Our starting design is a 78-residue minibinder that rests its strands and two of its helices against an iron transport-associated domain protein from Peptoniphilus sp. BV3AC2, possibly just one domain of that protein. Every structure and binding outcome here is a computer prediction, and none is measured in an assay.

The target reads: MLIPNKNYCEESNIKTNKENLINLEDGYYKIHVKLWHAHEDKESMGNKAMVQVAELEVKDSEKYLYIGTEKMDYLNITASLVSIFFQKNDGNFYPGEGGDYEMEIPNENEKRPTVFRIKLENVRELINVYVDPKVGPMGDEPIRARIKLDYDSIEKIDKNQAELIKKIRNRT

The starting binder reads: NKDRILEKRFGGSVLRITESEFKEQARSFLKENGLSFEEFESMTLEESKETAESYDDGFAAMFLLIIAEVLDVIRKNQ

Computed backbone of the complex, before any changes:
């Protein structure tokens, strides 16, 4: 069989997706995200605790992901994520930087973060994480999930539109 | 005889719910996860925790464990 038939659109699309992340200019971007099931190809039940539009900051070729959090209710329990740990290239999980500790949970004096920040090391559609809604009896046992990033959704924004970044940067 | 209010801390959150509302919500959640309320209620605490921990979704396992613990409280109060 002769060559072929390079699927020019497919090759262009694959290259463009990698170029979109690898060659992003410095600046601020929106990117759609979901909390994905740890093992199956479907949303995590906890996806409702994550804001579906994240923000990406690129500075000197370094990329930082900012993820917003939301309240989630079940059985008249209100919870939100107190931590997210992200797997790095060495295989270990590291805490995302929490910020804007203004999330109020009923019957709790301590406020929880509304945003998490992490430095991205590579281009991956799925990032392994542990998330913690701090709900017992396993409230101190982190829950496995994945963060699914939609690189085709990347859209450049002005700094003034970067609401999650403002929350964590302005409160440090 | 009266509809009791269940109140219990689960980590950094508090469950506060009437017994009848709890059973209604638990029945719905168990059904969504392939379990009958009557079957789950008939288990010992240990059996129901083992069942909950078999779930591949950690959020589902978390809420099944909460249901198991509350059912145990209800049984012990009878």
């Amino acid at each position: 069989m002769l060559i072929p038939n390079k699927n020019y659109c497919e090759e262009s699309n694959i290259k463009t997706n990698k170029e979109n992340l690898i060659n992003l200019e410095d600046g601020y971007y929106k990117i759609h995200v979901k909390l994905w099931h740890a093992h199956e190809d479907k949303e995590s039940m906890g996806n409702k605790a994550m804001v579906q539009v994240a923000e990406l900051e690129v500075k000197d070729s370094e990329k930082y992901l900012y993820i917003g959090t939301e309240k989630m209710d079940y059985l008249n329990i209100t919870a939100s994520l107190v931590s997210i740990f992200f797997q790095k290239n060495d295989g270990n999980f590291y805490p995302g930087e929490g910020g804007d500790y203004e999330m109020e949970i009923p019957n709790e004096n301590e406020k929880r973060p509304t945003v998490f920040r992490i430095k991205l090391e590579n281009v991956r559609e799925l990032i392994n994480v542990y998330v913690d809604p701090k709900v017992g009896p396993m409230g101190d046992e982190p829950i496995r999930a994945r963060i699914k990033l939609d690189y085709d959704s990347i859209e450049k924004i002005d700094k003034n539109q970067a609401e999650l970044i403002k929350k964590i940067r302005n409160r440090t | 005889n009266k509809d009791r209010i269940l109140e219990k801390r689960f980590g950094g959150s508090v469950l506060r719910i009437t017994e009848s509302e709890f059973k209604e919500q638990a029945r719905s959640f168990l059904k969504e996860n392939g379990l009958s309320f009557e079957e789950f209620e008939s288990m010992t605490l240990e059996e129901s925790k083992e069942t909950a921990e078999s779930y591949d979704d950690g959020f589902a396992a978390m809420f099944l464990l909460i249901i198991a613990e509350v059912l145990d409280v209800i049984r012990k109060n009878q």

On the strand side, binder F10 and G12 make backbone hydrogen bonds with target G136 and K134, while binder L15 leans on target I77. On the helical side, binder F59 sits among target L35, M45, G46, V131 and I143, and binder F29 and F63 cover target M45 and Y74. This design is our running best, and each variant changes whichever design holds that place.

We begin with F10->D, F63->T and E69->T. Binder F10 lies against target G136 and P137, F63 covers target M45 and Y74, and E69 grazes target P137. This is likely a far poorer binder than the running best. The model cannot place it with confidence, so there are no new contacts to read. Replacing two aromatic rings with small polar groups plausibly costs nonpolar burial, though we cannot apportion the loss.

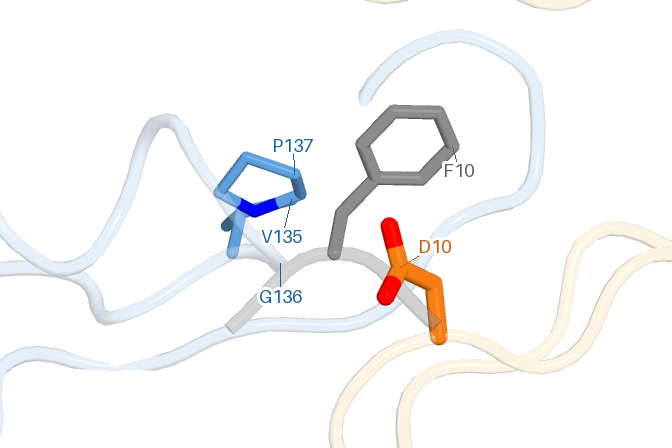
F10->D near target V135, G136 and P137, with the old side chain gray, the new one orange and target residues blue. The close-ups each come from a single predicted structure, whose polar contacts are dashed; the text goes by what most predictions agree on, which may be fewer bonds.

Next is F59->H, at the binder ring nestled among target L35, M45, G46, V131 and I143. Predicted affinity goes down. Histidine finds a hydrogen bond to target S44 but loses L35 and V131. This hydrophobic pocket seems to value a well-fitting nonpolar ring over an added polar bond.

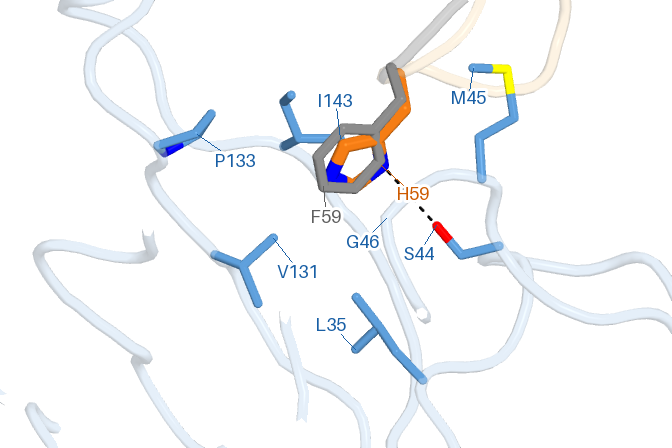
F59->H with target L35, S44, M45, V131 and I143.

Now take V14->K and I17->N. Binder V14 rests on target N107, and I17 on target L75 and N76. In the prediction, the pair neither helps nor hurts binding. The lysine only skims the target, and the asparagine gives up L75 while hydrogen bonding to N76. These strand positions appear to tolerate polar side chains.

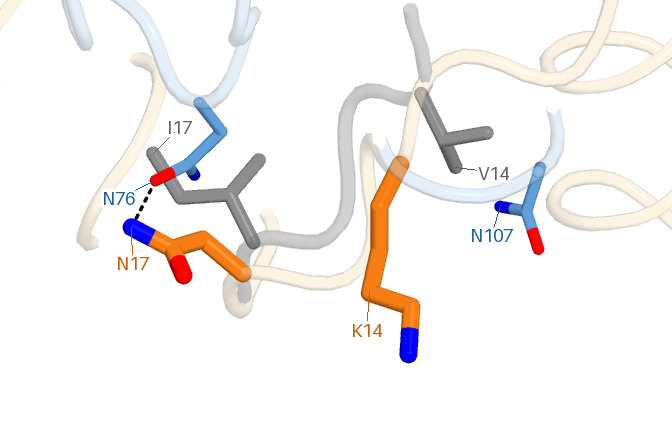
V14->K and I17->N near target N76 and N107, with the old binder laid onto the new pose.

Consider R9->V, L15->M and Q25->L. Binder R9 brushes target N107, L15 leans on target I77, and Q25 touches target L75 and hydrogen bonds to its backbone. The modelled hold on the target stays about as it was. Valine makes no lasting contact, methionine keeps I77, and leucine keeps L75 without the hydrogen bond. Preserving the nonpolar contacts may be enough.

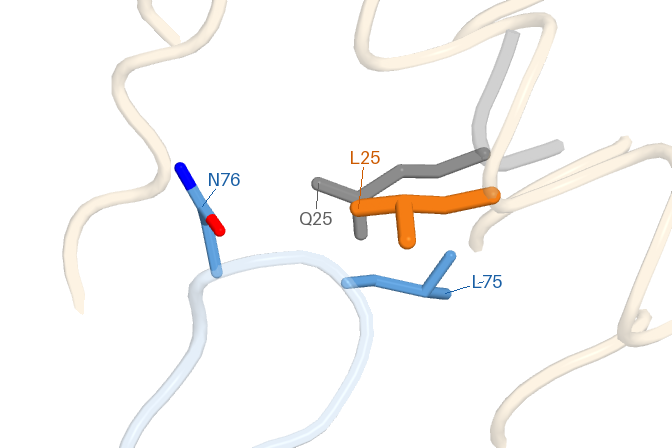
Q25->L beside target L75 and N76.

With G12->R, we change a binder loop residue whose contact is a backbone hydrogen bond to target K134. Predicted binding rises, and this becomes the running best. Arginine keeps that bond, lies along target V82, E110 and K134, forms salt bridges with E104 and E110, and hydrogen bonds to the K111 backbone. Binder R9 also pairs with target E108. A long, positive side chain seems well matched to this acidic patch.

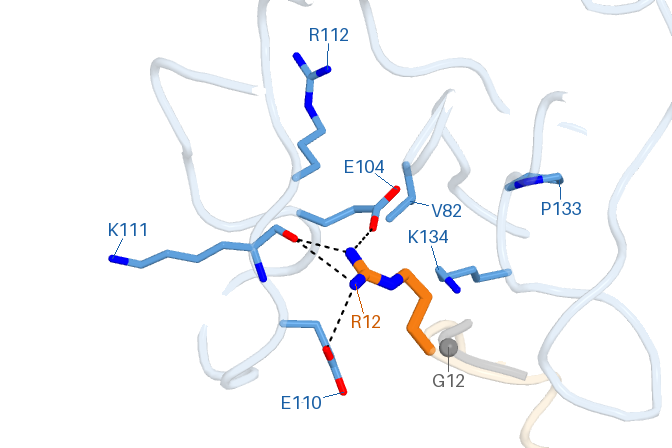
G12->R among target V82, E104, E110, K111 and K134.

Then comes R12->H, replacing the binder arginine that bridges target E104 and E110. This variant is expected to bind less tightly than the running best. Histidine holds only target K134, probably because it is too short and too weakly charged to engage the glutamates.

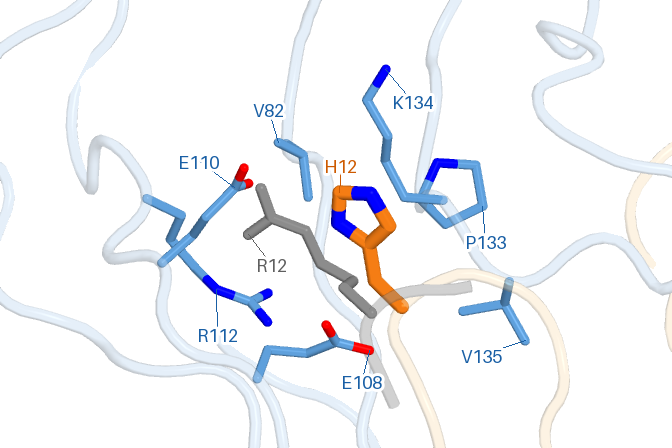
R12->H near target V82, E110 and K134.

Now we pair N33->Y with D56->S. Binder N33 has no consistent contact, while D56 touches target H39 and sits close to the like-charged E40. The result is likely a better binder, and both changes carry forward. Serine hydrogen bonds to target H37 and E40, and binder D57 gains a bond to the target M45 backbone. Tyrosine merely grazes M45. Trading charge repulsion for hydrogen bonds is the natural explanation, although neither change is tested alone.

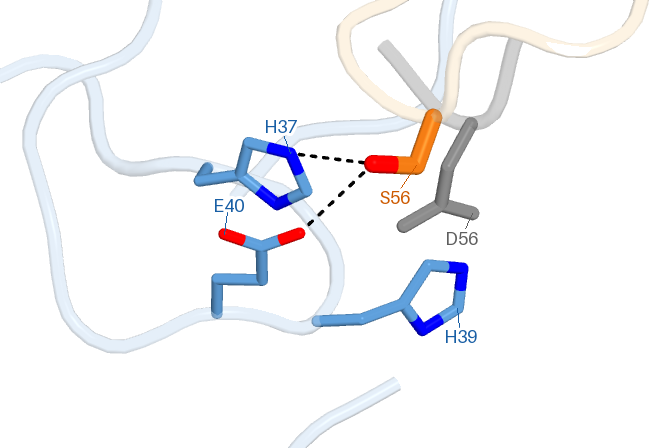
D56->S beside target H37, H39 and E40.

Next we combine R12->M and Q25->W. Binder R12 reaches the target's acidic patch, and Q25 bonds to the backbone of target L75. Predicted affinity falls sharply. Methionine keeps only target K134, and tryptophan touches L75 without the hydrogen bond. The missing salt bridges probably matter. Leucine also gives up the bond at position 25 without evident harm, so any added cost there may come from tryptophan's bulk.

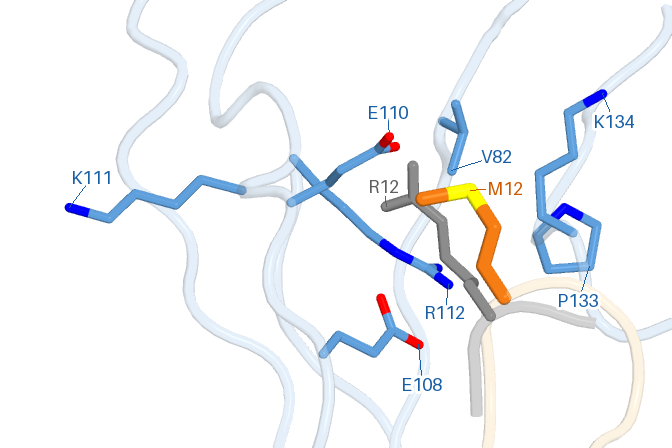
R12->M near target V82, E110, K111 and K134.

Take S13->G, R16->K and F59->W. Binder S13 touches target V135 and bonds to the T78 backbone, R16 makes a backbone bond with target N76, and F59 fills its pocket. Together they hurt computed binding. Glycine loses the T78 bond, while lysine keeps the N76 bond. Tryptophan, like histidine, bonds to target S44 and loses L35. A poorer pocket fit or a floppier strand could each contribute.

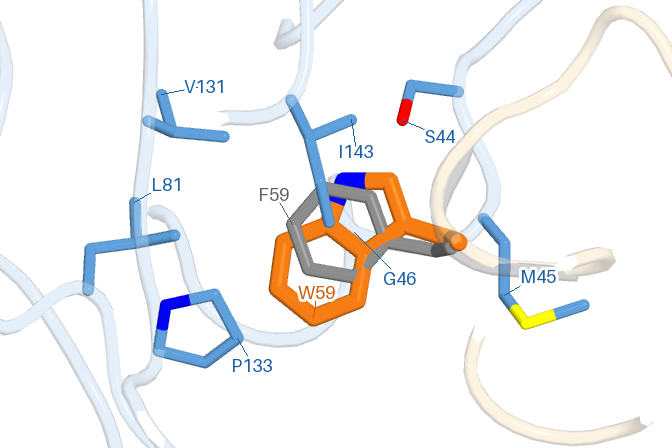
F59->W with target S44, M45, L81, V131, P133 and I143.

Now consider A60->G and L65->F, within one binder helix. A60 lightly touches target M45, and L65 rests against target P137. The predicted hold becomes much looser. The new residues keep those same partners, so their own contacts do not explain it. Nearby, binder S56 and D57 lose hydrogen bonds to target H37, E40 and M45. Glycine may weaken the helix, or the larger ring may shift it.

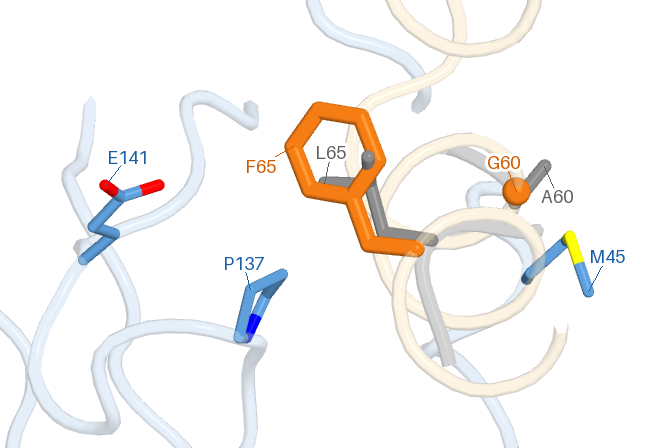
L65->F and A60->G with target M45, P137 and E141.

We turn to R12->F and E69->Y. Binder R12 pairs with target E104 and E110, and E69 lies against target P137. Modelled binding drops. Tyrosine stays on P137, but phenylalanine retains only target K134, and binder R9 loses target E108. An uncharged ring seems a poor substitute for arginine here.

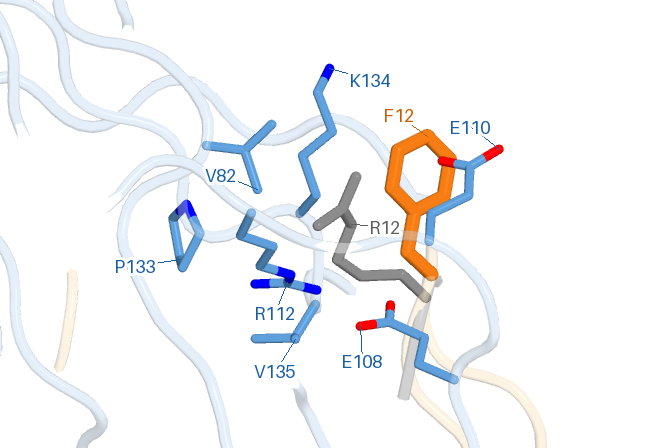
R12->F near target V82, E108, E110 and K134.

The next variant carries L15->E and E32->D. Binder L15 leans on target I77, while E32 has no stable partner on the target. It is predicted to bind far less tightly than the running best. The new glutamate leaves I77 and only brushes target N76, and the aspartate stays out of contact. Putting a charge where a nonpolar contact was is the likelier cause.

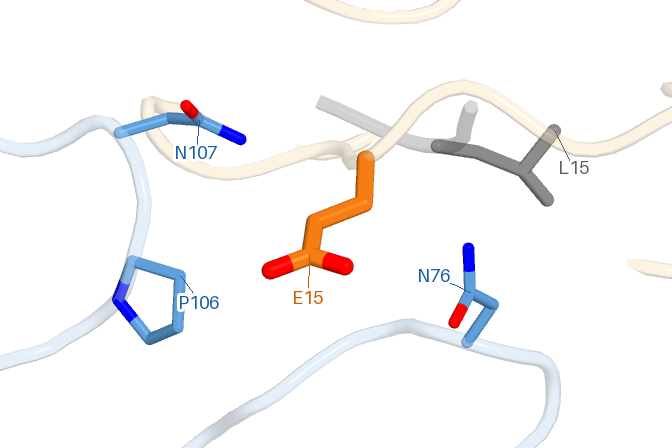
L15->E near target N76, P106 and N107, with the old binder laid onto the new pose.

Now come S13->K and A60->V. Binder S13 touches target V135 and bonds to the T78 backbone, and A60 grazes target M45. This binder is likely on par with the running best. Lysine keeps serine's contacts, adds target I77 and forms a salt bridge with E104, while valine settles onto M45. However, binder R9 loses target E108 and binder F10 loses I77, so gains and losses may cancel.

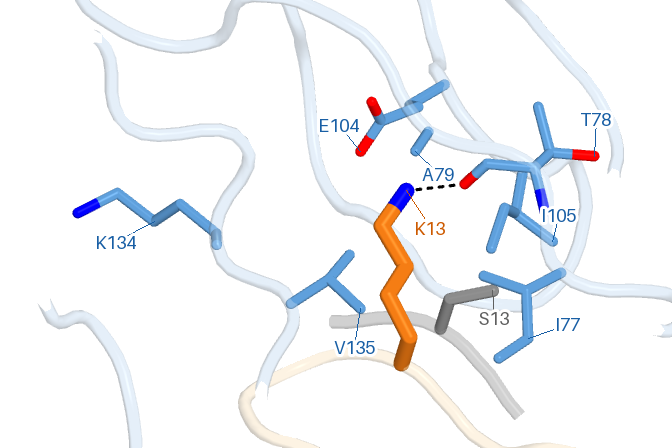
S13->K among target I77, T78, E104 and V135.

Consider D57->V. This binder loop aspartate lies against target H37, makes a backbone hydrogen bond with it, and also bonds to the target M45 backbone. Predicted affinity goes steeply down. The pose shifts, leaving valine faintly touching target M138 and I143. Binder S56 loses its hydrogen bonds and F59 loses target L35, which suggests that the aspartate anchors this whole corner.

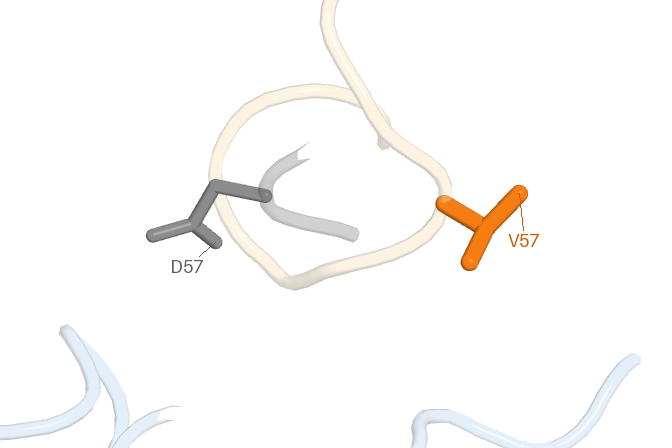
D57->V, with the old binder laid onto the new pose and no target residue close enough to draw.

Here we combine R12->M, L15->F and L65->F. These binder residues meet the target's acidic patch, I77 and P137, respectively. The combination badly hurts predicted binding. Methionine only skims target E108 and K134, losing even the backbone bond. F15 touches target L75 and I77, and F65 stays on P137. The lost salt bridges probably contribute, but both R12->M and L65->F appear in other large drops, and we cannot separate their effects.

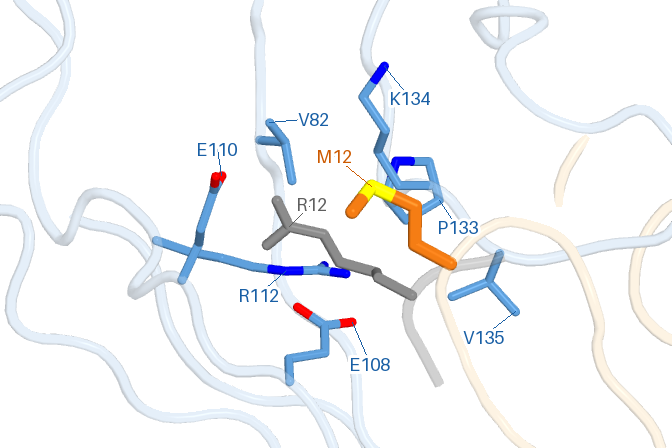
R12->M near target V82, E108, E110 and K134.

Next are R12->Y, G58->Y and E69->F. Binder R12 bridges the target glutamates, G58 just reaches target I143, and E69 rests on target P137. The computed hold is looser than the running best's. Y58 spreads over target A38, H39, I143 and R144 and hydrogen bonds to H39, while F69 covers P137 and M138. Y12, though, keeps only target K134. The added surface apparently cannot make up for the arginine.

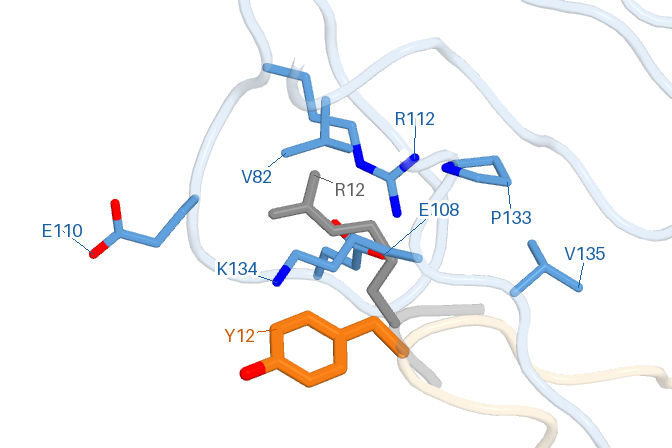
R12->Y near target V82, E108, E110 and K134.

Now take L15->M, A60->V and E69->I. Binder L15 leans on target I77, A60 grazes target M45, and E69 rests on target P137. Predicted binding rises, and all three changes carry forward. Methionine keeps I77, valine sits more fully on M45, isoleucine lies against P137, and binder F59 gains target M72. Snugger nonpolar contact is a plausible reason. L15->M and A60->V each appear in earlier level variants, but different companions prevent us from crediting E69->I alone.

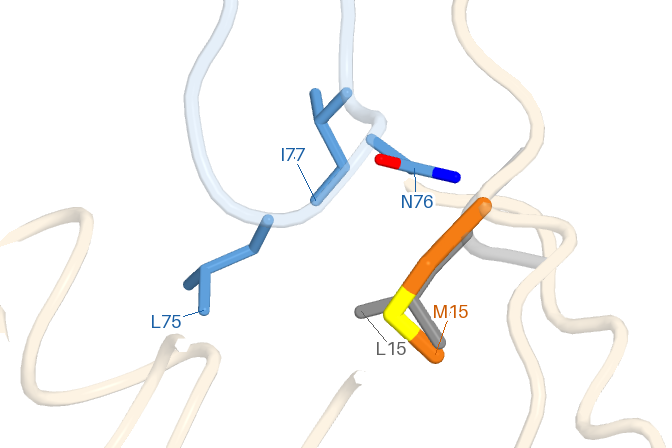
L15->M beside target L75, N76 and I77.

That variant is the overall best, with a confidently modelled interface and far better predicted binding than the start. It carries G12->R, L15->M, N33->Y, D56->S, A60->V and E69->I.

Its sequence reads: NKDRILEKRFGRSVMRITESEFKEQARSFLKEYGLSFEEFESMTLEESKETAESYSDGFVAMFLLIIAIVLDVIRKNQ

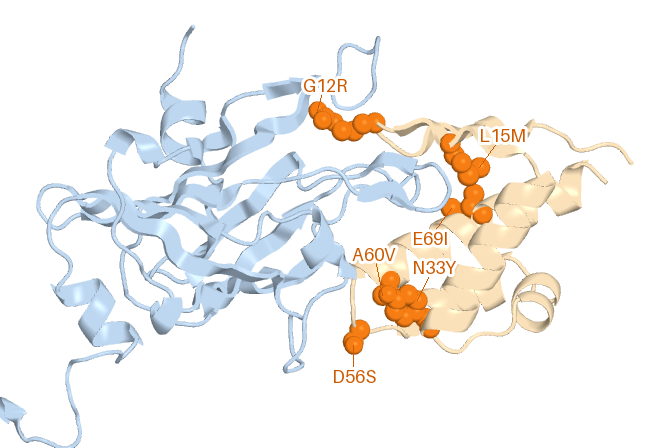
The whole final complex, with the target pale blue, the binder pale orange and side chains that differ from the start as orange spheres.

So what does this target want? The predictions favor arginine at binder position 12, reaching target E104 and E110 while its backbone bonds to K134. At the target's H37 and E40 loop, they favor a small, neutral hydrogen-bonding serine at binder position 56 beside an aspartate at 57.

Between these polar anchors, they favor nonpolar side chains that fit. Binder F59 fills the pocket around target L35, M45, V131 and I143, binder F29 and F63 cover target M45 and Y74, and binder F10 meets target I77 and P137. Leucine or methionine suits position 15 against target I77. Valine at 60 against target M45 and isoleucine at 69 against target P137 are supported as part of a group. Binder positions 14 and 17 appear more forgiving.

The predictions argue against losing the arginine at 12, putting valine at 57, or trading F59 for histidine. From combined changes, and so less certainly, they also warn against negative charge at 15 or 56, small polar residues at 10 and 63, tryptophan at 25 or 59, glycine at 60 and phenylalanine at 65.